A binder for this nucleotidyltransferase from the PVC group of bacteria faces a site of mixed chemistry. Nonpolar patches on helices and strands lie among acidic and basic side chains, so covering the greasy surface risks stranding a charge without a partner. The starting design was a 70-residue helical minibinder. All structures and binding changes here were predicted by a computational model, not observed.

Target sequence: MRSDSISYIFDVAGNQLPHAGVDFLMIGGHAVNYYGFSRATIDVDFIVAAEDMGTVRTVMKEAGFSNISQSENVVFFNKPGTPVRVDFLQVDADTIRALLSDAHAVEYGGSTIKVPSLNDLISMKLFALKNGTAERWEKDFPDIAHLAAENNLDPEQDLKPLCERFADEGIYSKLAARIKELDHD

Starting binder: ERASLEEIFDEYQRIFSERKNSFGLRVLRQFFDRVANGRLTEDRLESLAKAIEDASPKELVFLLYFLFIR

Residues numbered above 70 belong to the target; lower numbers are the binder's unless marked otherwise.

## Candidate 1

With F23→L and F62→M, the starting design's first variant underperformed in silico. In helix 2, F23 had rested on V91, D92 and T95, whereas leucine only grazed the latter two. In helix 4, methionine kept M124 but left S123, F127 and F166, and the binder shifted. Losing the ring's fit against those aromatic partners may have been costly.

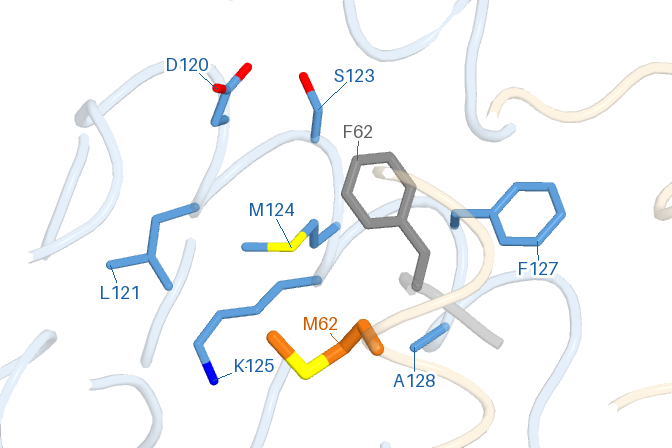
F62→M near target M124 and F127, with the old side chain gray, the new one orange and target residues blue. Dashes in these pictures mark polar contacts in a single prediction; the text goes by what most predictions agree on, which may be fewer bonds.

## Candidate 2

Predicted affinity decreased with P57→S, E59→Q and Y65→E, all in helix 4. Serine added a hydrogen bond to T95, but glutamine gave up the salt bridge to R165. Y65 had lain against M124, K125 and A128 and hydrogen-bonded to K125 and D140. Glutamate, shorter and charged, hardly reached the target, probably leaving that surface poorly covered.

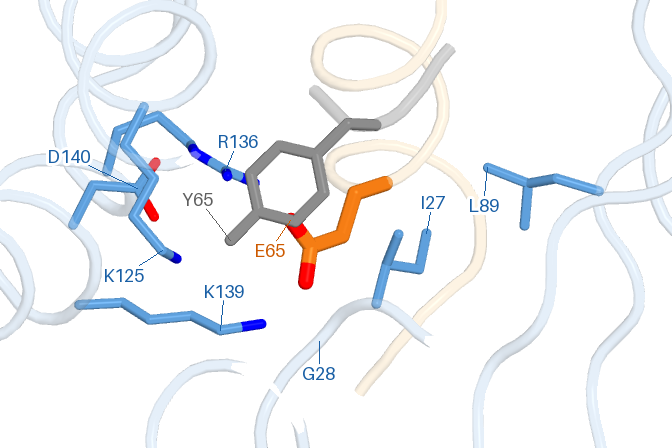
Y65→E near target K125 and D140.

## Candidate 3

R26→Y, R29→E and L48→R together had a negative predicted effect. R26 had hydrogen-bonded to N73 and the backbones of E72 and Q90; tyrosine bonded to S71 instead. At position 29, a salt bridge with E72 became a likely repulsion. A new hydrogen bond from R48 to N131 apparently could not compensate.

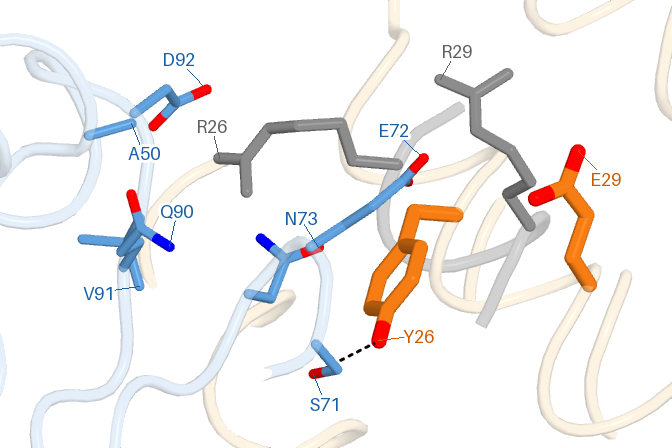
R26→Y and R29→E near target E72, N73 and Q90.

## Candidate 4

Combining F23→H, I69→V and R70→E gave a predicted loss. Histidine kept the old ring's partners and added a hydrogen bond to T95. The likelier cost lay in the tail: valine withdrew from target D45, D87 and L89, and E70 lost steady contact where arginine had paired with target D43.

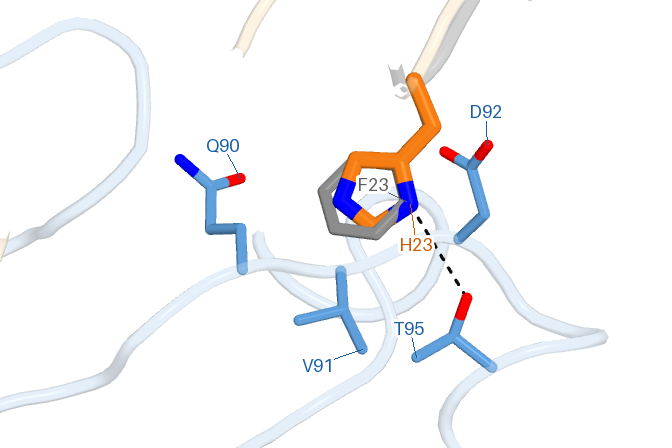
F23→H near target V91, D92 and T95.

## Candidate 5

E11→R and V61→A outperformed the starting design in silico, and this candidate became the current lead. Position 11, in helix 1, made no steady target contact either way. Valine had pressed on L99, while alanine only brushed V91, T95 and L99. Nearby, P57 gained D94 and F68 gained target D45 and F76. A smaller residue may have let helix 4 settle differently, though neither change was tested alone.

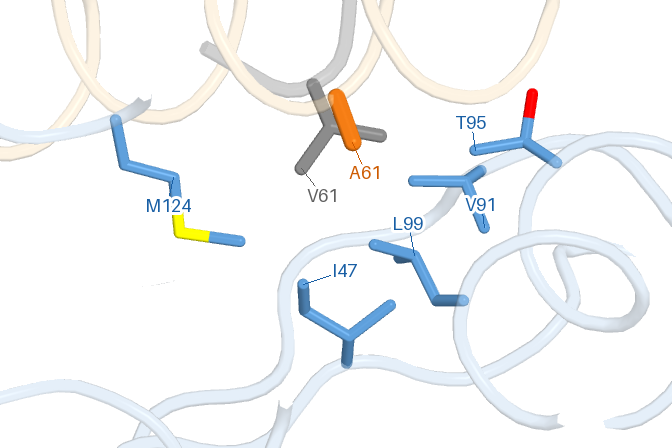
V61→A near target V91, T95 and L99.

## Candidate 6

A large predicted loss followed E59→Q, L64→H and F66→V. H64 added a hydrogen bond to N73, but the bridge to R165 disappeared. F66 had spanned A128, N131 and G132, and the smaller valine reached only A128. The binder also moved, breaking some of R26's hydrogen bonds, so the damage probably spread beyond the changed positions.

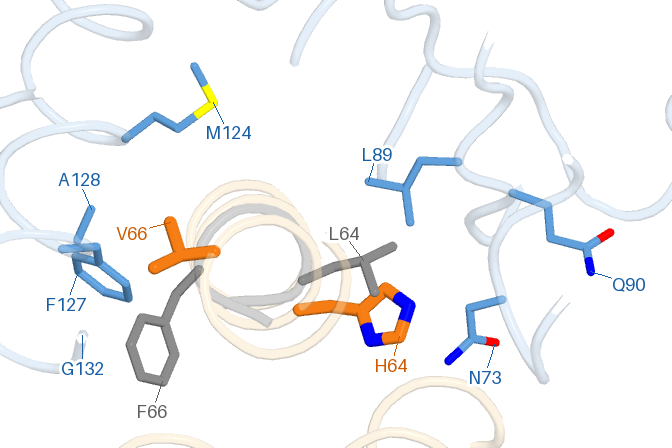
F66→V and L64→H near target A128, G132 and N73.

## Candidate 7

Predicted affinity increased with F23→L, G24→A and L63→F, and all were carried into the current lead. L23 and F63 kept their predecessors' partners, and A24 made no steady contact, so these contacts do not explain the gain. Alanine may have stabilized helix 2, and F63 may have suited the aromatic F127. F23→L had also appeared in candidate 1, showing how little a group's outcome says about one member.

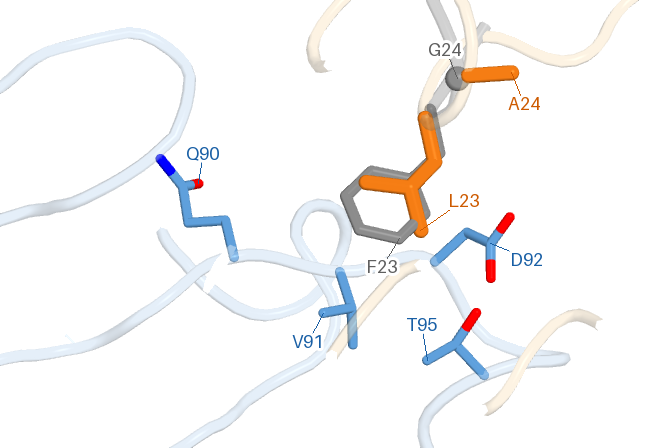
F23→L and G24→A near target V91, D92 and T95.

## Candidate 8

The pair L64→E and R70→M underperformed the current lead in silico. Glutamate hydrogen-bonded to N73 but placed a charge against the nonpolar L89, plausibly at a cost in lost hydration. Methionine abandoned arginine's faint contact with R136 and K139. Elsewhere, the bonds from R26 to N73 and from Y65 to K125 broke.

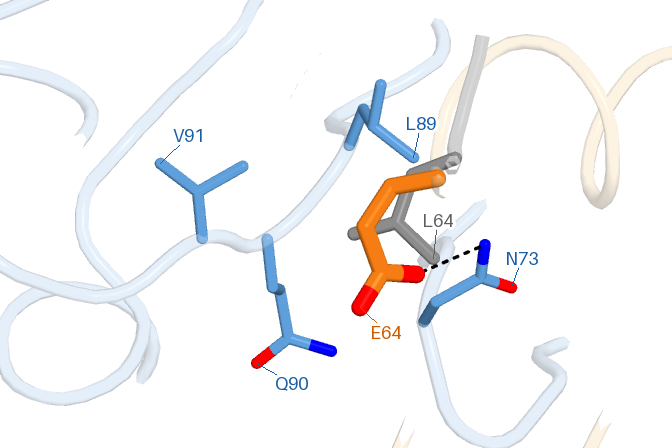
L64→E near target N73 and L89.

## Candidate 9

For R26→N, A61→W and F66→W, the predicted effect was strongly negative. The short asparagine still touched E72 but made none of arginine's hydrogen bonds. W61 lay more fully on L89, V91 and T95, while W66 lost G132 and the backbone bond to R136. Extra bulk seemingly did not replace the polar network.

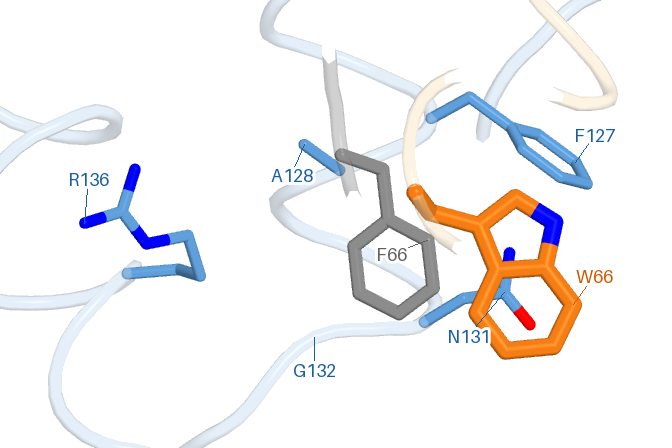
F66→W near target F127, A128, G132 and R136.

## Candidate 10

K58→Q, F62→M and R70→K decreased predicted affinity sharply. Lysine's carbon chain had covered A98 and L99 while its charge bridged D102 and D120. Glutamine preserved the nonpolar contacts but could form no salt bridge. M62 lost S123 and F166. These losses probably outweighed K70's new pairing with target D43.

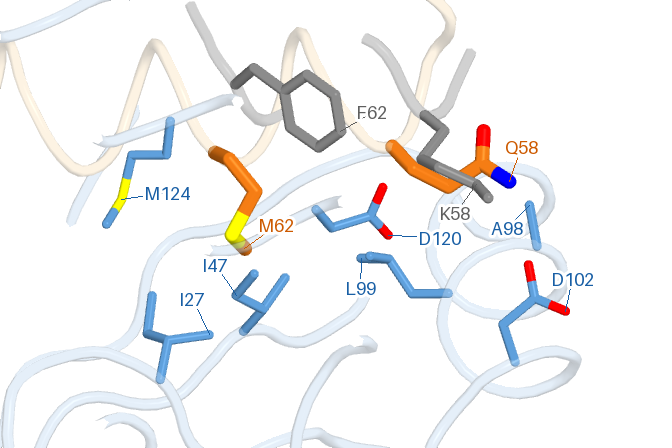
F62→M and K58→Q near target D102, D120 and M124.

## Candidate 11

The changes L48→Y, P57→N and I69→W produced a large predicted loss. Tyrosine settled on N131, and asparagine kept the backbone bond to T95 but left D94. Isoleucine had touched target D45 and bonded through its backbone to R136. Tryptophan merely skimmed R136, suggesting that its ring fitted poorly there.

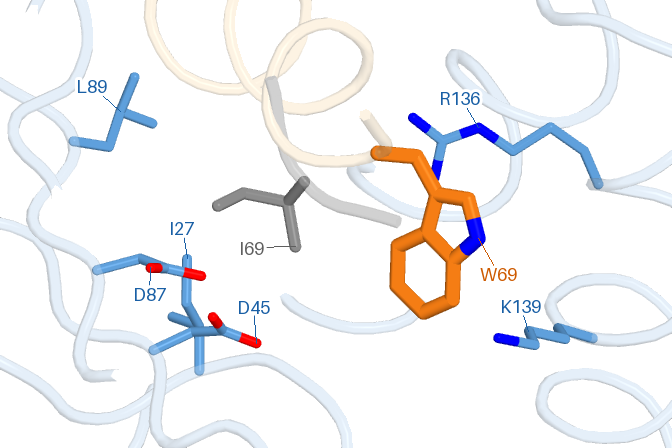
I69→W near target D45 and R136.

## Candidate 12

L64→A, Y65→H and I69→L left predicted affinity essentially unchanged, and were not kept. A64 retained only L89, and H65 only M124, without tyrosine's hydrogen bonds. Meanwhile L69 moved onto V74 and L89, and R26 gained a salt bridge with D92. Either gains offset losses, or Y65's hydrogen bonds mattered less than they appeared to.

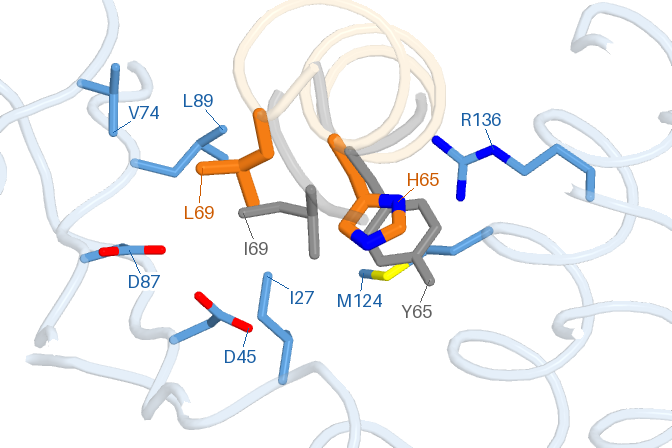
Y65→H and I69→L near target M124, V74 and L89.

## Candidate 13

The predicted effect of L23→F, F62→P and F68→Y was negative. F23 had the same partners as leucine, and Y68 added hydrogen bonds to target D45 and D87. P62 still reached M124 and F166, but proline lacks an amide hydrogen and may have distorted helix 4, consistent with Y65 losing hold of K125 and D140.

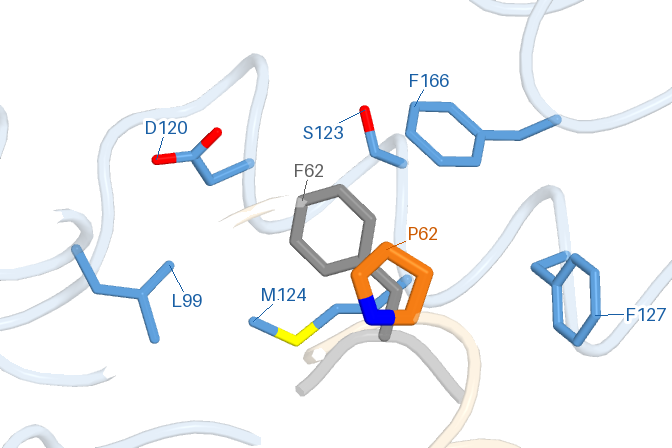
F62→P near target M124, F127 and F166.

## Candidate 14

With R44→I, P57→K and F66→T, predicted affinity decreased. K57 formed a salt bridge with D94, but I44, in helix 3, could not replace arginine's hydrogen bond to N131. Threonine retained A128 and the backbone bond to R136 while uncovering F127, N131 and G132, again suggesting that position 66 needed a broader side chain.

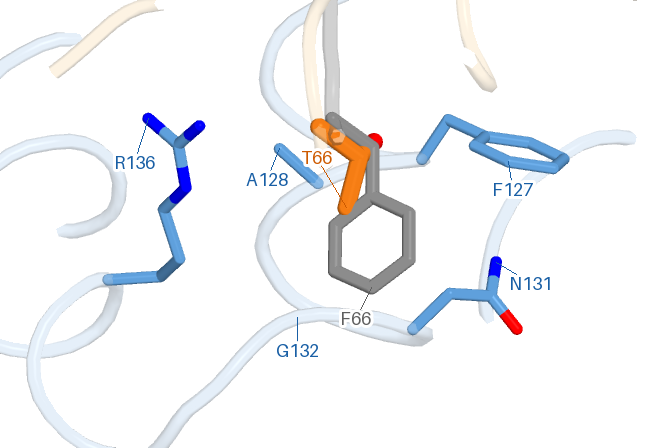
F66→T near target F127, A128, N131 and G132.

## Candidate 15

R44→V, F62→Y and L64→E underperformed by a wide margin in silico. Tyrosine kept the ring's contacts and added a hydrogen bond to D120. However, valine lost the bond to N131, and glutamate left N73 and L89 for V91. R26 and R29 also lost polar contacts around E72, so the tyrosine cannot be singled out.

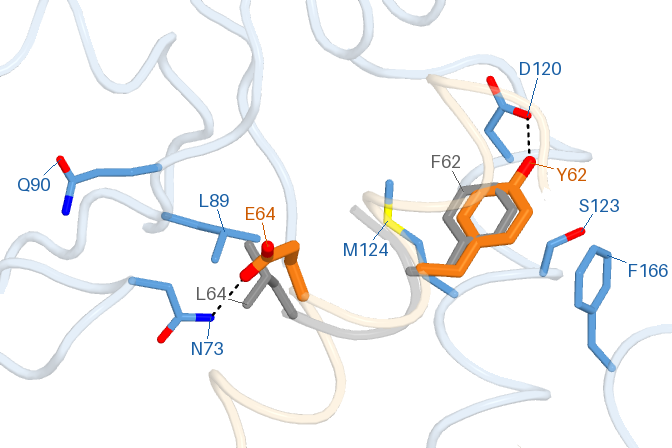
F62→Y and L64→E near target D120, M124, N73 and L89.

## Candidate 16

R44→Q, A61→P and R70→Q brought a predicted gain and were kept. Q44 hydrogen-bonded to the backbone of N131, and Q70 used its own backbone to bond with K139. P61 rested on V91 and T95, which alanine had only brushed. Proline may have filled that space compactly, and removing arginines may have eased repulsion from nearby basic target residues.

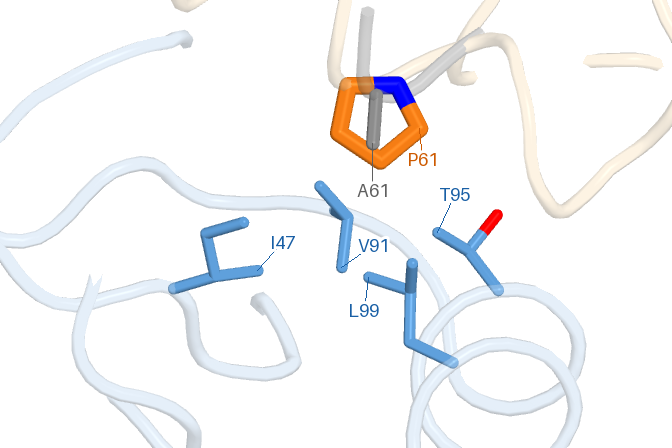
A61→P near target V91 and T95.

## What the target wants

Candidate 16 was the best design overall, with a confidently modelled interface and a large predicted gain over the start. It carried E11→R, F23→L, G24→A, R44→Q, V61→P (by way of alanine), L63→F and R70→Q.

Final binder: ERASLEEIFDRYQRIFSERKNSLALRVLRQFFDRVANGRLTEDQLESLAKAIEDASPKELPFFLYFLFIQ

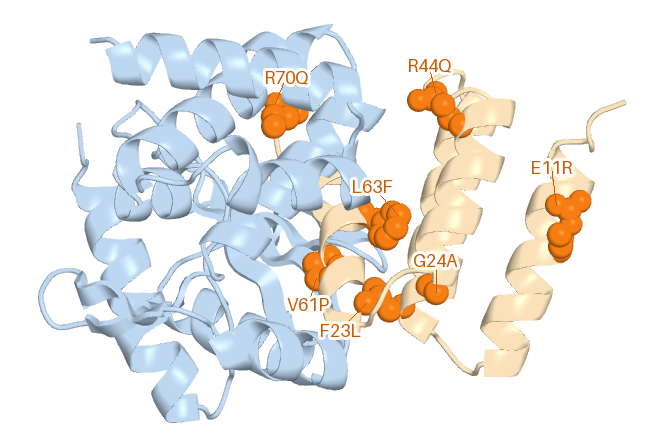
The final complex, with the target pale blue, the binder pale orange and side chains that differ from the start as orange spheres.

Because changes always came in groups, each positional preference is an inference. The predictions favor a largely nonpolar face on helix 4: phenylalanine at 62 against M124 and F166, at 63 against F127, and at 66 over A128 and G132. They favor a compact residue at 61, a ring at 65, and nonpolar side chains at 64, 68 and 69 near L89.

Around that core, they favor matched charges: K58 with D102 and D120, E59 with R165, and R29 with E72. R26 supplies long-reaching hydrogen bonds around N73, a polar residue at 44 meets N131, and a neutral glutamine suits the tail's end.

The predictions disfavor removing those charge pairs, replacing F62 or F66, putting glutamate at 64 or 65, and placing tryptophan at 69. A new hydrogen bond or salt bridge repeatedly failed to rescue a candidate that gave up established contacts.